User: The target is a DUF4259 domain-containing protein from Pseudomonas, possibly just one domain of it. The site is a mostly helical patch where nonpolar and charged side chains sit together.

Target: MGTWALHAFGNDEAADFLDDLTAKGDLELVTQAVQDAVEQEDYLEAPSAELALAAIEVLCALRGSPSPLFLAQKDLPEWLNAQAGRDAQVSNDTALQAIDRLLGGSSELAELYEESDENDAWRDGVLALRERVAGLAVEPQRRAQAGR

Starting minibinder: SSSEERERRLRARIVDLEQALEAMREAVEEGDEEAFRALLAYFVRQFVEFMEQGGDPEEVIRFLEELAEAIEARQ

Structure prediction before any mutation:
Amino acid sequence: MGTWALHAFGNDEAADFLDDLTAKGDLELVTQAVQDAVEQEDYLEAPSAELALAAIEVLCALRGSPSPLFLAQKDLPEWLNAQAGRDAQVSNDTALQAIDRLLGGSSELAELYEESDENDAWRDGVLALRERVAGLAVEPQRRAQAGR
Amino acid sequence: SSSEERERRLRARIVDLEQALEAMREAVEEGDEEAFRALLAYFVRQFVEFMEQGGDPEEVIRFLEELAEAIEARQ
């Protein structure tokens, strides 16, 4: 059951995350998944990387840029509409750091894919997500940080 | 540089377009008309923007042909 697709939502970690997110509606789950990926010392474990990727897809959707992967998830478009413009408390820069880390040399997920025929396709998908994050308007995040 | 950034954006758009086309193909195979409509609208807008930014439509033609075949098979 563990992994059935390369994209951010194609694994058990992401599926559990989405179940919790949609059942509880707690955007702190998004914040925690992204921050944990940046904050793990020395080595980023694959479950944490998978959660971060799913969370960053949700973050992009909350900020007006849902991917086709997000749009294809049966319950997520309805969930997104129900958020009525709410956002998670994590910066786009932190999301970029998480992505760069999970693609880097001390990432269990990257090491697993390096042994796979699917490494190039996996990296292309993660880099497309990275570009999506880089293109986001940072106003909600920047205003929240500055207003403290 | 701006040239390297533009190249990265175009490449990321190709991946995004391919993901949209694959999702639409799956929606056709599953008979999910609502998902197909939403993904089609997304794809059309993104494909137009891709070409306006200098993207080469040949990068996605094979996937478009595969989508057309899936649609025809469901008739």
């Amino acid at each position: 059951m563990g992994t059935w697709a390369l994209h951010a939502f194609g694994n058990d970690e992401a599926a559990d995350f989405l179940d919790d997110l949609t059942a509880k509606g707690d955007l702190e789950l998004v914040t925690q998944a992204v921050q944990d990926a940046v904050e793990q010392e020395d080595y980023l474990e694959a479950p944490s990387a998978e959660l971060a990727l799913a969370a960053i897809e949700v973050l992009c959707a909350l900020r007006g840029s849902p991917s086709p992967l997000f749009l294809a998830q049966k319950d997520l478009p309805e969930w997104l509409n129900a958020q009525a413009g709410r956002d998670a408390q994590v910066s786009n820069d932190t999301a970029l750091q998480a992505i760069d880390r999970l693609l880097g040399g001390s990432s269990e997920l990257a090491e697993l894919y390096e042994e796979s025929d699917e490494n190039d396709a996996w990296r292309d998908g993660v880099l497309a997500l990275r570009e999506r994050v880089a293109g986001l308007a940072v106003e909600p995040q920047r205003r929240a940080q500055a207003g403290r | 540089s701006s040239s390297e950034e533009r190249e990265r954006r175009l490449r990321a758009r190709i991946v995004d377009l391919e993901q949209a086309l694959e999702a639409m193909r799956e929606a056709v195979e599953e008979g999910d008309e609502e998902a197909f409509r939403a993904l089609l609208a997304y794809f059309v807008r993104q494909f137009v923007e891709f070409m306006e930014q200098g993207g080469d439509p040949e990068e996605v033609i094979r996937f478009l042909e595969e989508l057309a075949e899936a649609i025809e098979a469901r008739q």

What am I looking at in each comparison?

Advisor: Every structure and outcome is a computed prediction, with nothing measured in a lab. Each variant is built on the best design so far and compared with it.

User: Take Arg8Trp + Gln19Met. In the binder's first helix, Arg8 forms a salt bridge with target Glu131, and Gln19 rests against target Leu69.

Advisor: The modelled interaction gets weaker. Met19 still meets Leu69, but Trp8 shifts to target Leu127, and binder Ala12 loses target Ala128. The missing charge pair may be the cost.

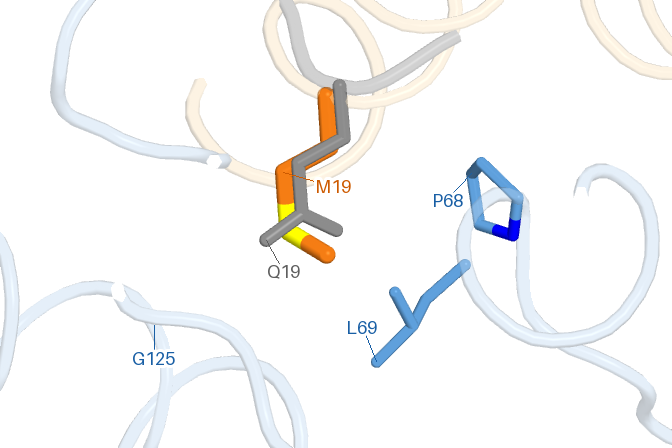
Gln19Met near target Pro68 and Leu69, with the old side chain gray, the new one orange and target residues blue. Here and below, any dashes link polar atoms that lie close in one sampled model; the description keeps to bonds found in a majority of the models.

User: What about Arg11Lys + Ala20Lys? On that same helix, Arg11 pairs with target Asp124, and Ala20 touches target Pro68.

Advisor: A large predicted loss follows, with no reliable placement of the binder. Lysine preserves the charge at 11, so crowding at 20 seems likelier.

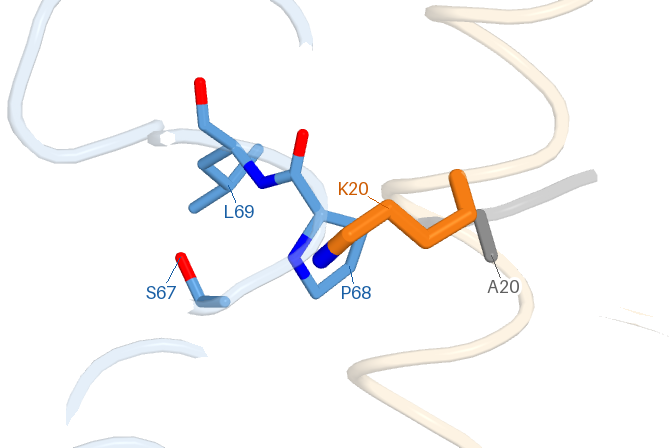
Ala20Lys overlaid on the earlier pose, near target Ser67, Pro68 and Leu69.

User: And Gln19Ile + Leu39Ser? Gln19 meets target Leu69, while Leu39, in the binder's second helix, covers target Pro68.

Advisor: This underperforms badly in silico, and the docking becomes uncertain. Small, polar serine probably leaves the proline ring uncovered, though isoleucine could contribute.

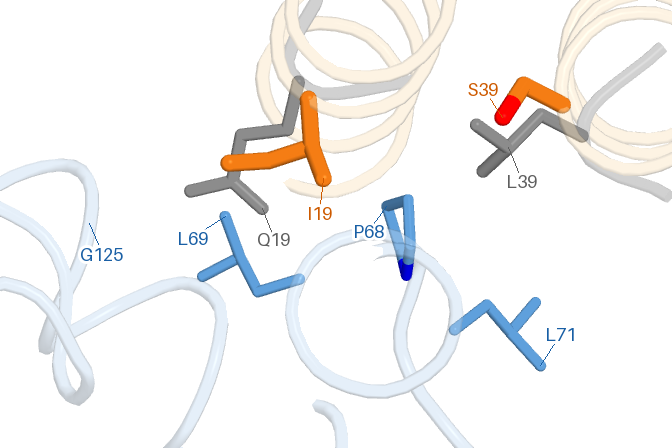
Gln19Ile + Leu39Ser on the earlier pose, near target Pro68, Leu69 and Leu71.

User: How does Arg11Lys + Gln19Glu fare, at the contacts with target Asp124 and Leu69?

Advisor: The predicted effect is negative. Both contacts persist, so they don't explain it. Still, the binder stays docked with Lys11, adding to the earlier suspicion of Lys20.

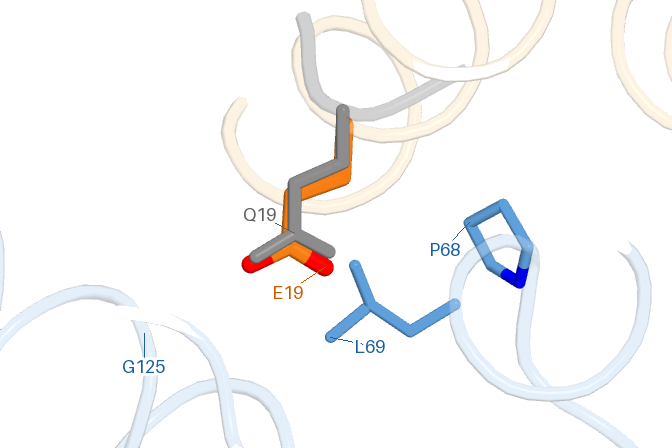
Gln19Glu beside target Pro68, Leu69 and Gly125.

User: Consider Arg11Ala + Tyr42Trp. Arg11 bridges to target Asp124; second-helix Tyr42 touches target Pro68 and Leu71 and hydrogen-bonds to Arg132.

Advisor: The modelled interaction gets much weaker. Ala11 has no stable partner, and binder Asp16 leaves Pro68. Trp42 keeps the nonpolar contacts but hydrogen-bonds to the backbone of target Pro66 instead. Lost charge or added bulk could be responsible.

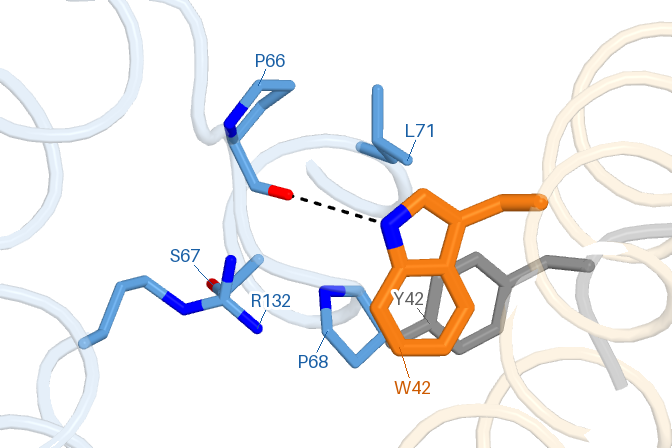
Tyr42Trp among target Pro66, Pro68, Leu71 and Arg132.

User: What happens with Arg8Ile + Leu39Glu, replacing partners of target Glu131 and Pro68?

Advisor: The predicted loss is large, and no dependable arrangement emerges. A salt bridge becomes impossible at 8, and burying a carboxylate against proline is probably costly.

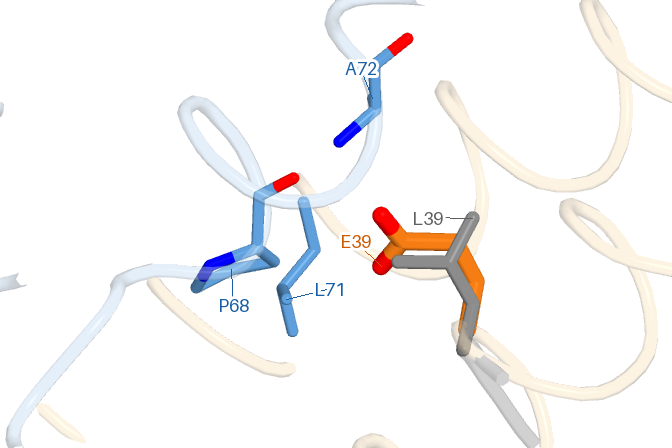
Leu39Glu superimposed on the earlier pose, near target Pro68, Leu71 and Ala72.

User: And Arg11Glu + Ala20Arg, where the originals meet target Asp124 and Pro68?

Advisor: The predicted effect is strongly negative, leaving the binder's position unresolved. Glu11 may repel Asp124, while arginine may not fit alanine's space.

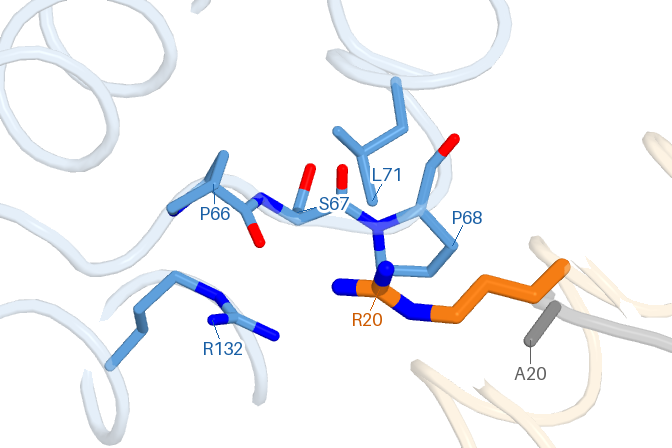
Ala20Arg on the earlier pose, near target Ser67, Pro68 and Arg132.

User: Gln19Met + Ala20Met changes the neighbors lying against target Leu69 and Pro68. What follows?

Advisor: It underperforms heavily in silico, without settling into a clear pose. Met19 allowed docking in an earlier variant, which points toward bulk at 20, even uncharged bulk.

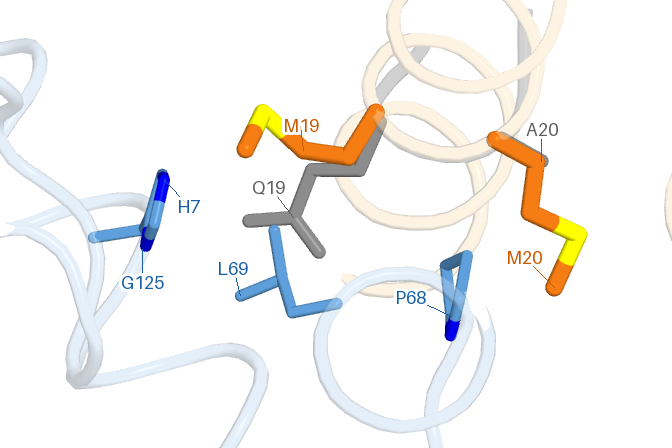
Gln19Met + Ala20Met overlaid on the earlier pose, near target Pro68 and Leu69.

User: What about Arg8Tyr + Leu39Trp, again at the contacts with target Glu131 and Pro68?

Advisor: The modelled interaction gets far weaker, and placement is unreliable. The binder could dock with another aromatic at 8, so oversized Trp39 is the likelier obstacle.

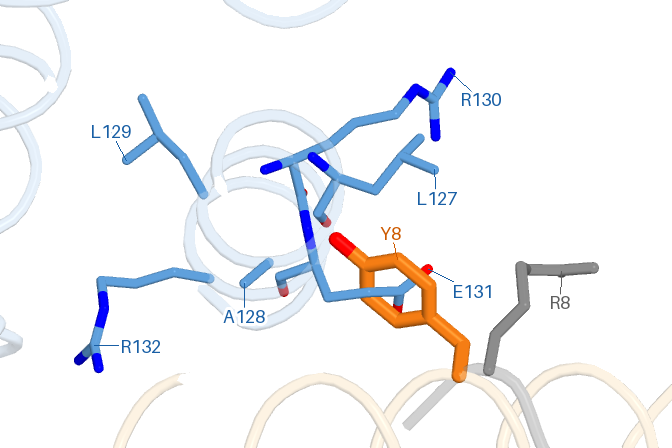
Arg8Tyr on the earlier pose, near target Leu127, Ala128 and Glu131.

User: Take Arg11Gln + Asp16Gln. Arg11 pairs with target Asp124; first-helix Asp16 pairs with target Arg132 and touches Pro68.

Advisor: That brings a large predicted loss and no trustworthy complex. Neutral amides can hydrogen-bond, but probably cannot replace these charge pairs.

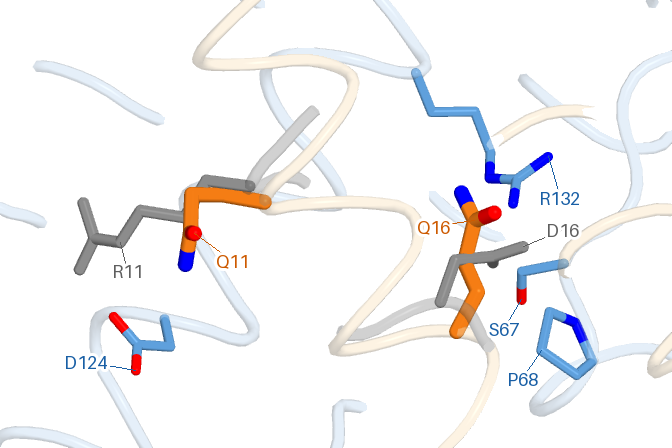
Arg11Gln + Asp16Gln on the earlier pose, near target Pro68, Asp124 and Arg132.

User: How about Arg8Phe + Arg11Phe, replacing the arginines paired with target Glu131 and Asp124?

Advisor: The predicted effect is sharply negative. Phe8 lies against target Leu127 and Glu131, and Phe11 against Asp124, while binder Ala12 loses target Ala128. Rings seem poor replacements for positive charges on this acidic surface.

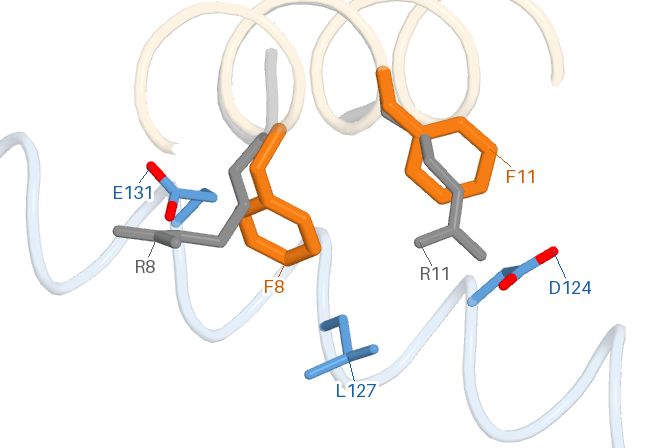
Arg8Phe + Arg11Phe beside target Asp124, Leu127 and Glu131.

User: And Arg8Gln + Asp16Glu? The originals form salt bridges with target Glu131 and Arg132, and Asp16 also meets Pro68.

Advisor: It underperforms in silico. Gln8 touches Glu131 without a salt bridge; Glu16 keeps its bridge but leaves Pro68. The neutralized position 8 is a plausible cause, though not isolated.

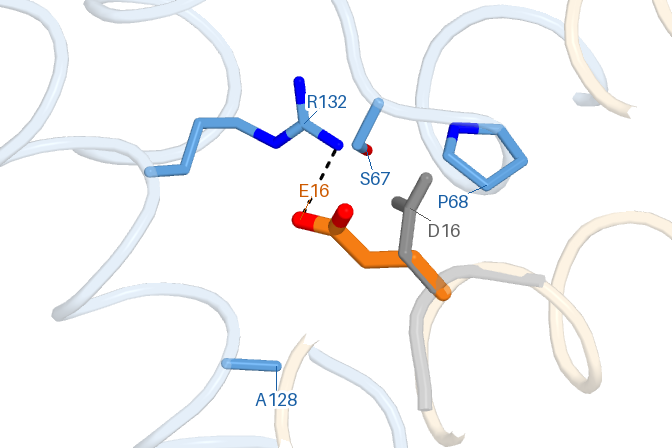
Asp16Glu near target Pro68, Ala128 and Arg132.

User: What of Val15Glu + Leu39Tyr? First-helix Val15 sits against target Asp124 and Ala128, and Leu39 against Pro68.

Advisor: The modelled interaction gets much weaker, with the docking in doubt. Glu15 would put like charges together, and tyrosine may crowd Pro68.

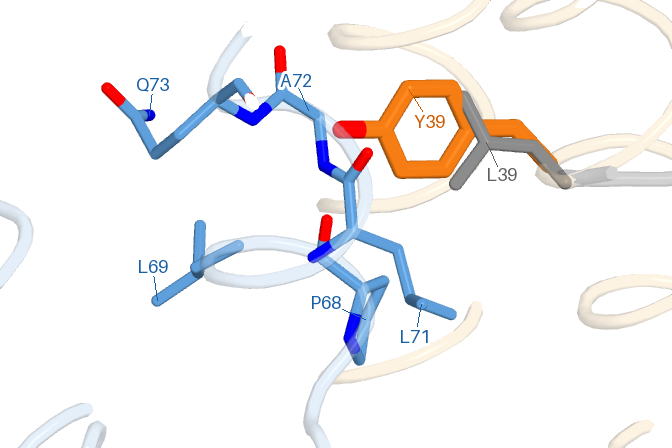
Leu39Tyr overlaid on the earlier pose, near target Pro68, Leu71 and Ala72.

User: Consider Arg9Val + Ala20Val. First-helix Arg9 only grazes target Glu131, and Ala20 contacts target Pro68.

Advisor: A large predicted loss results, with no convincing pose. Even valine may be too big at 20, although adding branched residues could also unsettle the helix.

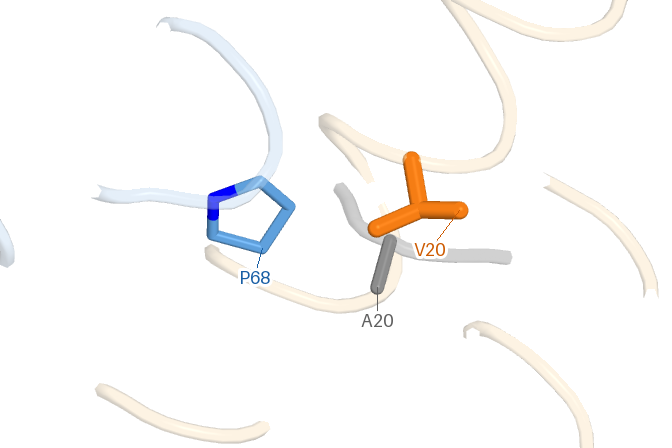
Ala20Val beside target Pro68.

User: What about Ala38Leu + Tyr42Phe, in the second helix? Ala38 has no lasting target contact; Tyr42 meets target Pro68 and Leu71 and hydrogen-bonds to Arg132.

Advisor: The modelled interaction gets stronger, making this the best design so far. Leu38 reaches target Pro77, and Phe42 gives up the hydrogen bond but touches target Ser67, Pro68 and Leu71. Binder Gln19 gains Pro68 as Asp16 loses it. Broader nonpolar contact probably helps, though the credit cannot be divided. Both substitutions carry forward.

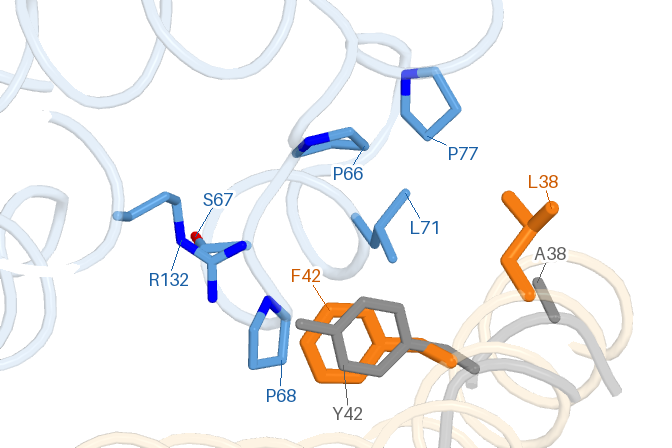
Ala38Leu + Tyr42Phe among target Ser67, Pro68, Leu71 and Pro77.

User: On that design, how does Val15Thr + Val48Gln fare? Val15 touches target Asp124 and Ala128; second-helix Val48 has no consistent target partner.

Advisor: The predicted effect is negative. Thr15 retains Ala128 but loses Asp124, and Gln48 finds no partner either. Exchanging a methyl for a hydroxyl may loosen the fit at 15, though an indirect effect from 48 is possible.

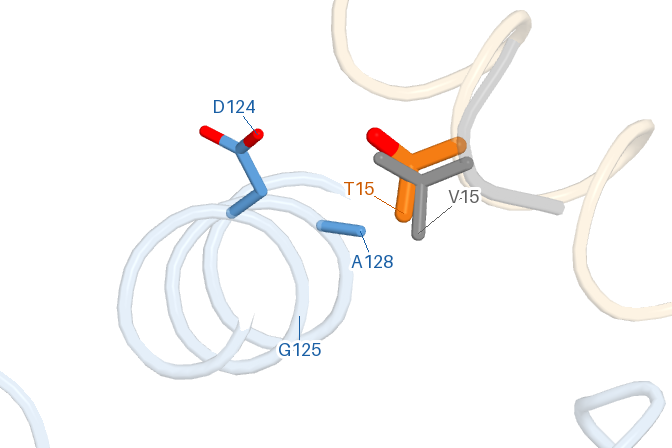
Val15Thr near target Asp124, Gly125 and Ala128.

User: And Asp16Glu + Ala23Leu? Asp16 bridges to target Arg132, while first-helix Ala23 just brushes target Pro68 and Ala72.

Advisor: This outperforms the best design so far in silico, and both substitutions stay. Glu16 preserves the bridge, and Leu23 spreads over target Pro68, Leu69 and Ala72. Binder Phe42 gains target Arg132, while Leu39 loses a contact with target Leu71. Leucine filling spare room is the likelier reason, since Glu16 also appeared in a predicted loss.

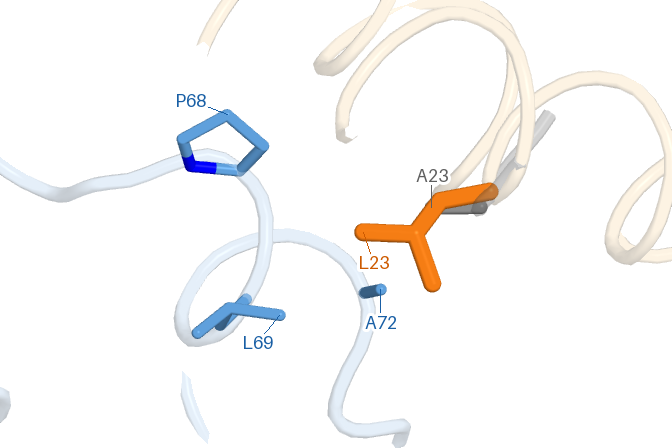
Ala23Leu against target Pro68, Leu69 and Ala72.

User: Which design is best overall?

Advisor: The one carrying Asp16Glu + Ala23Leu + Ala38Leu + Tyr42Phe, a large predicted gain over the start, with a confidently modelled interface.

Final sequence: SSSEERERRLRARIVELEQALELMREAVEEGDEEAFRLLLAFFVRQFVEFMEQGGDPEEVIRFLEELAEAIEARQ

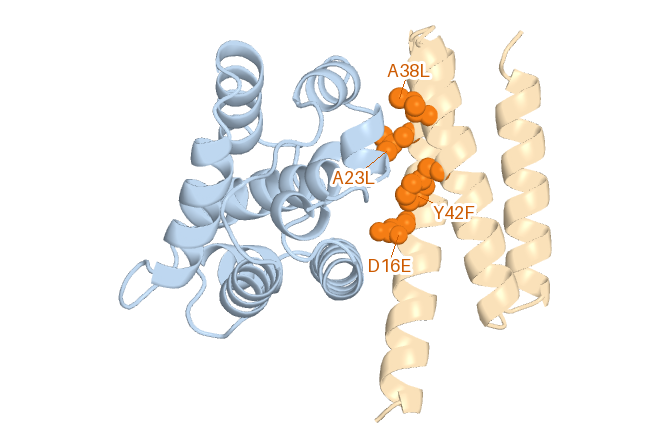
The final complex, with the target pale blue, the binder pale orange and side chains differing from the start as orange spheres.

User: So what does this target want from a binder?

Advisor: The predictions favor nonpolar cover around target Pro68, supplied by binder Ala20, Leu23, Leu39 and Phe42, with Gln19 alongside at target Leu69. Leu38 extends that cover to target Leu71 and Pro77. On the neighboring target helix, they favor compact, nonpolar Ala12 and Val15 against Ala128, Arg8 facing Glu131, and an acid at 16 facing Arg132. Arg11 also seems worth keeping, although its bridge to target Asp124 is absent from the final interface.

Because substitutions came in pairs, single-position lessons remain inferences. The predictions argue against anything larger than alanine at 20, polar or aromatic residues at 39, polar residues at 15, and removing the charges at 8, 11 or 16. They favor adding leucine at 23 and 38, where alanine falls short of the target's nonpolar surface.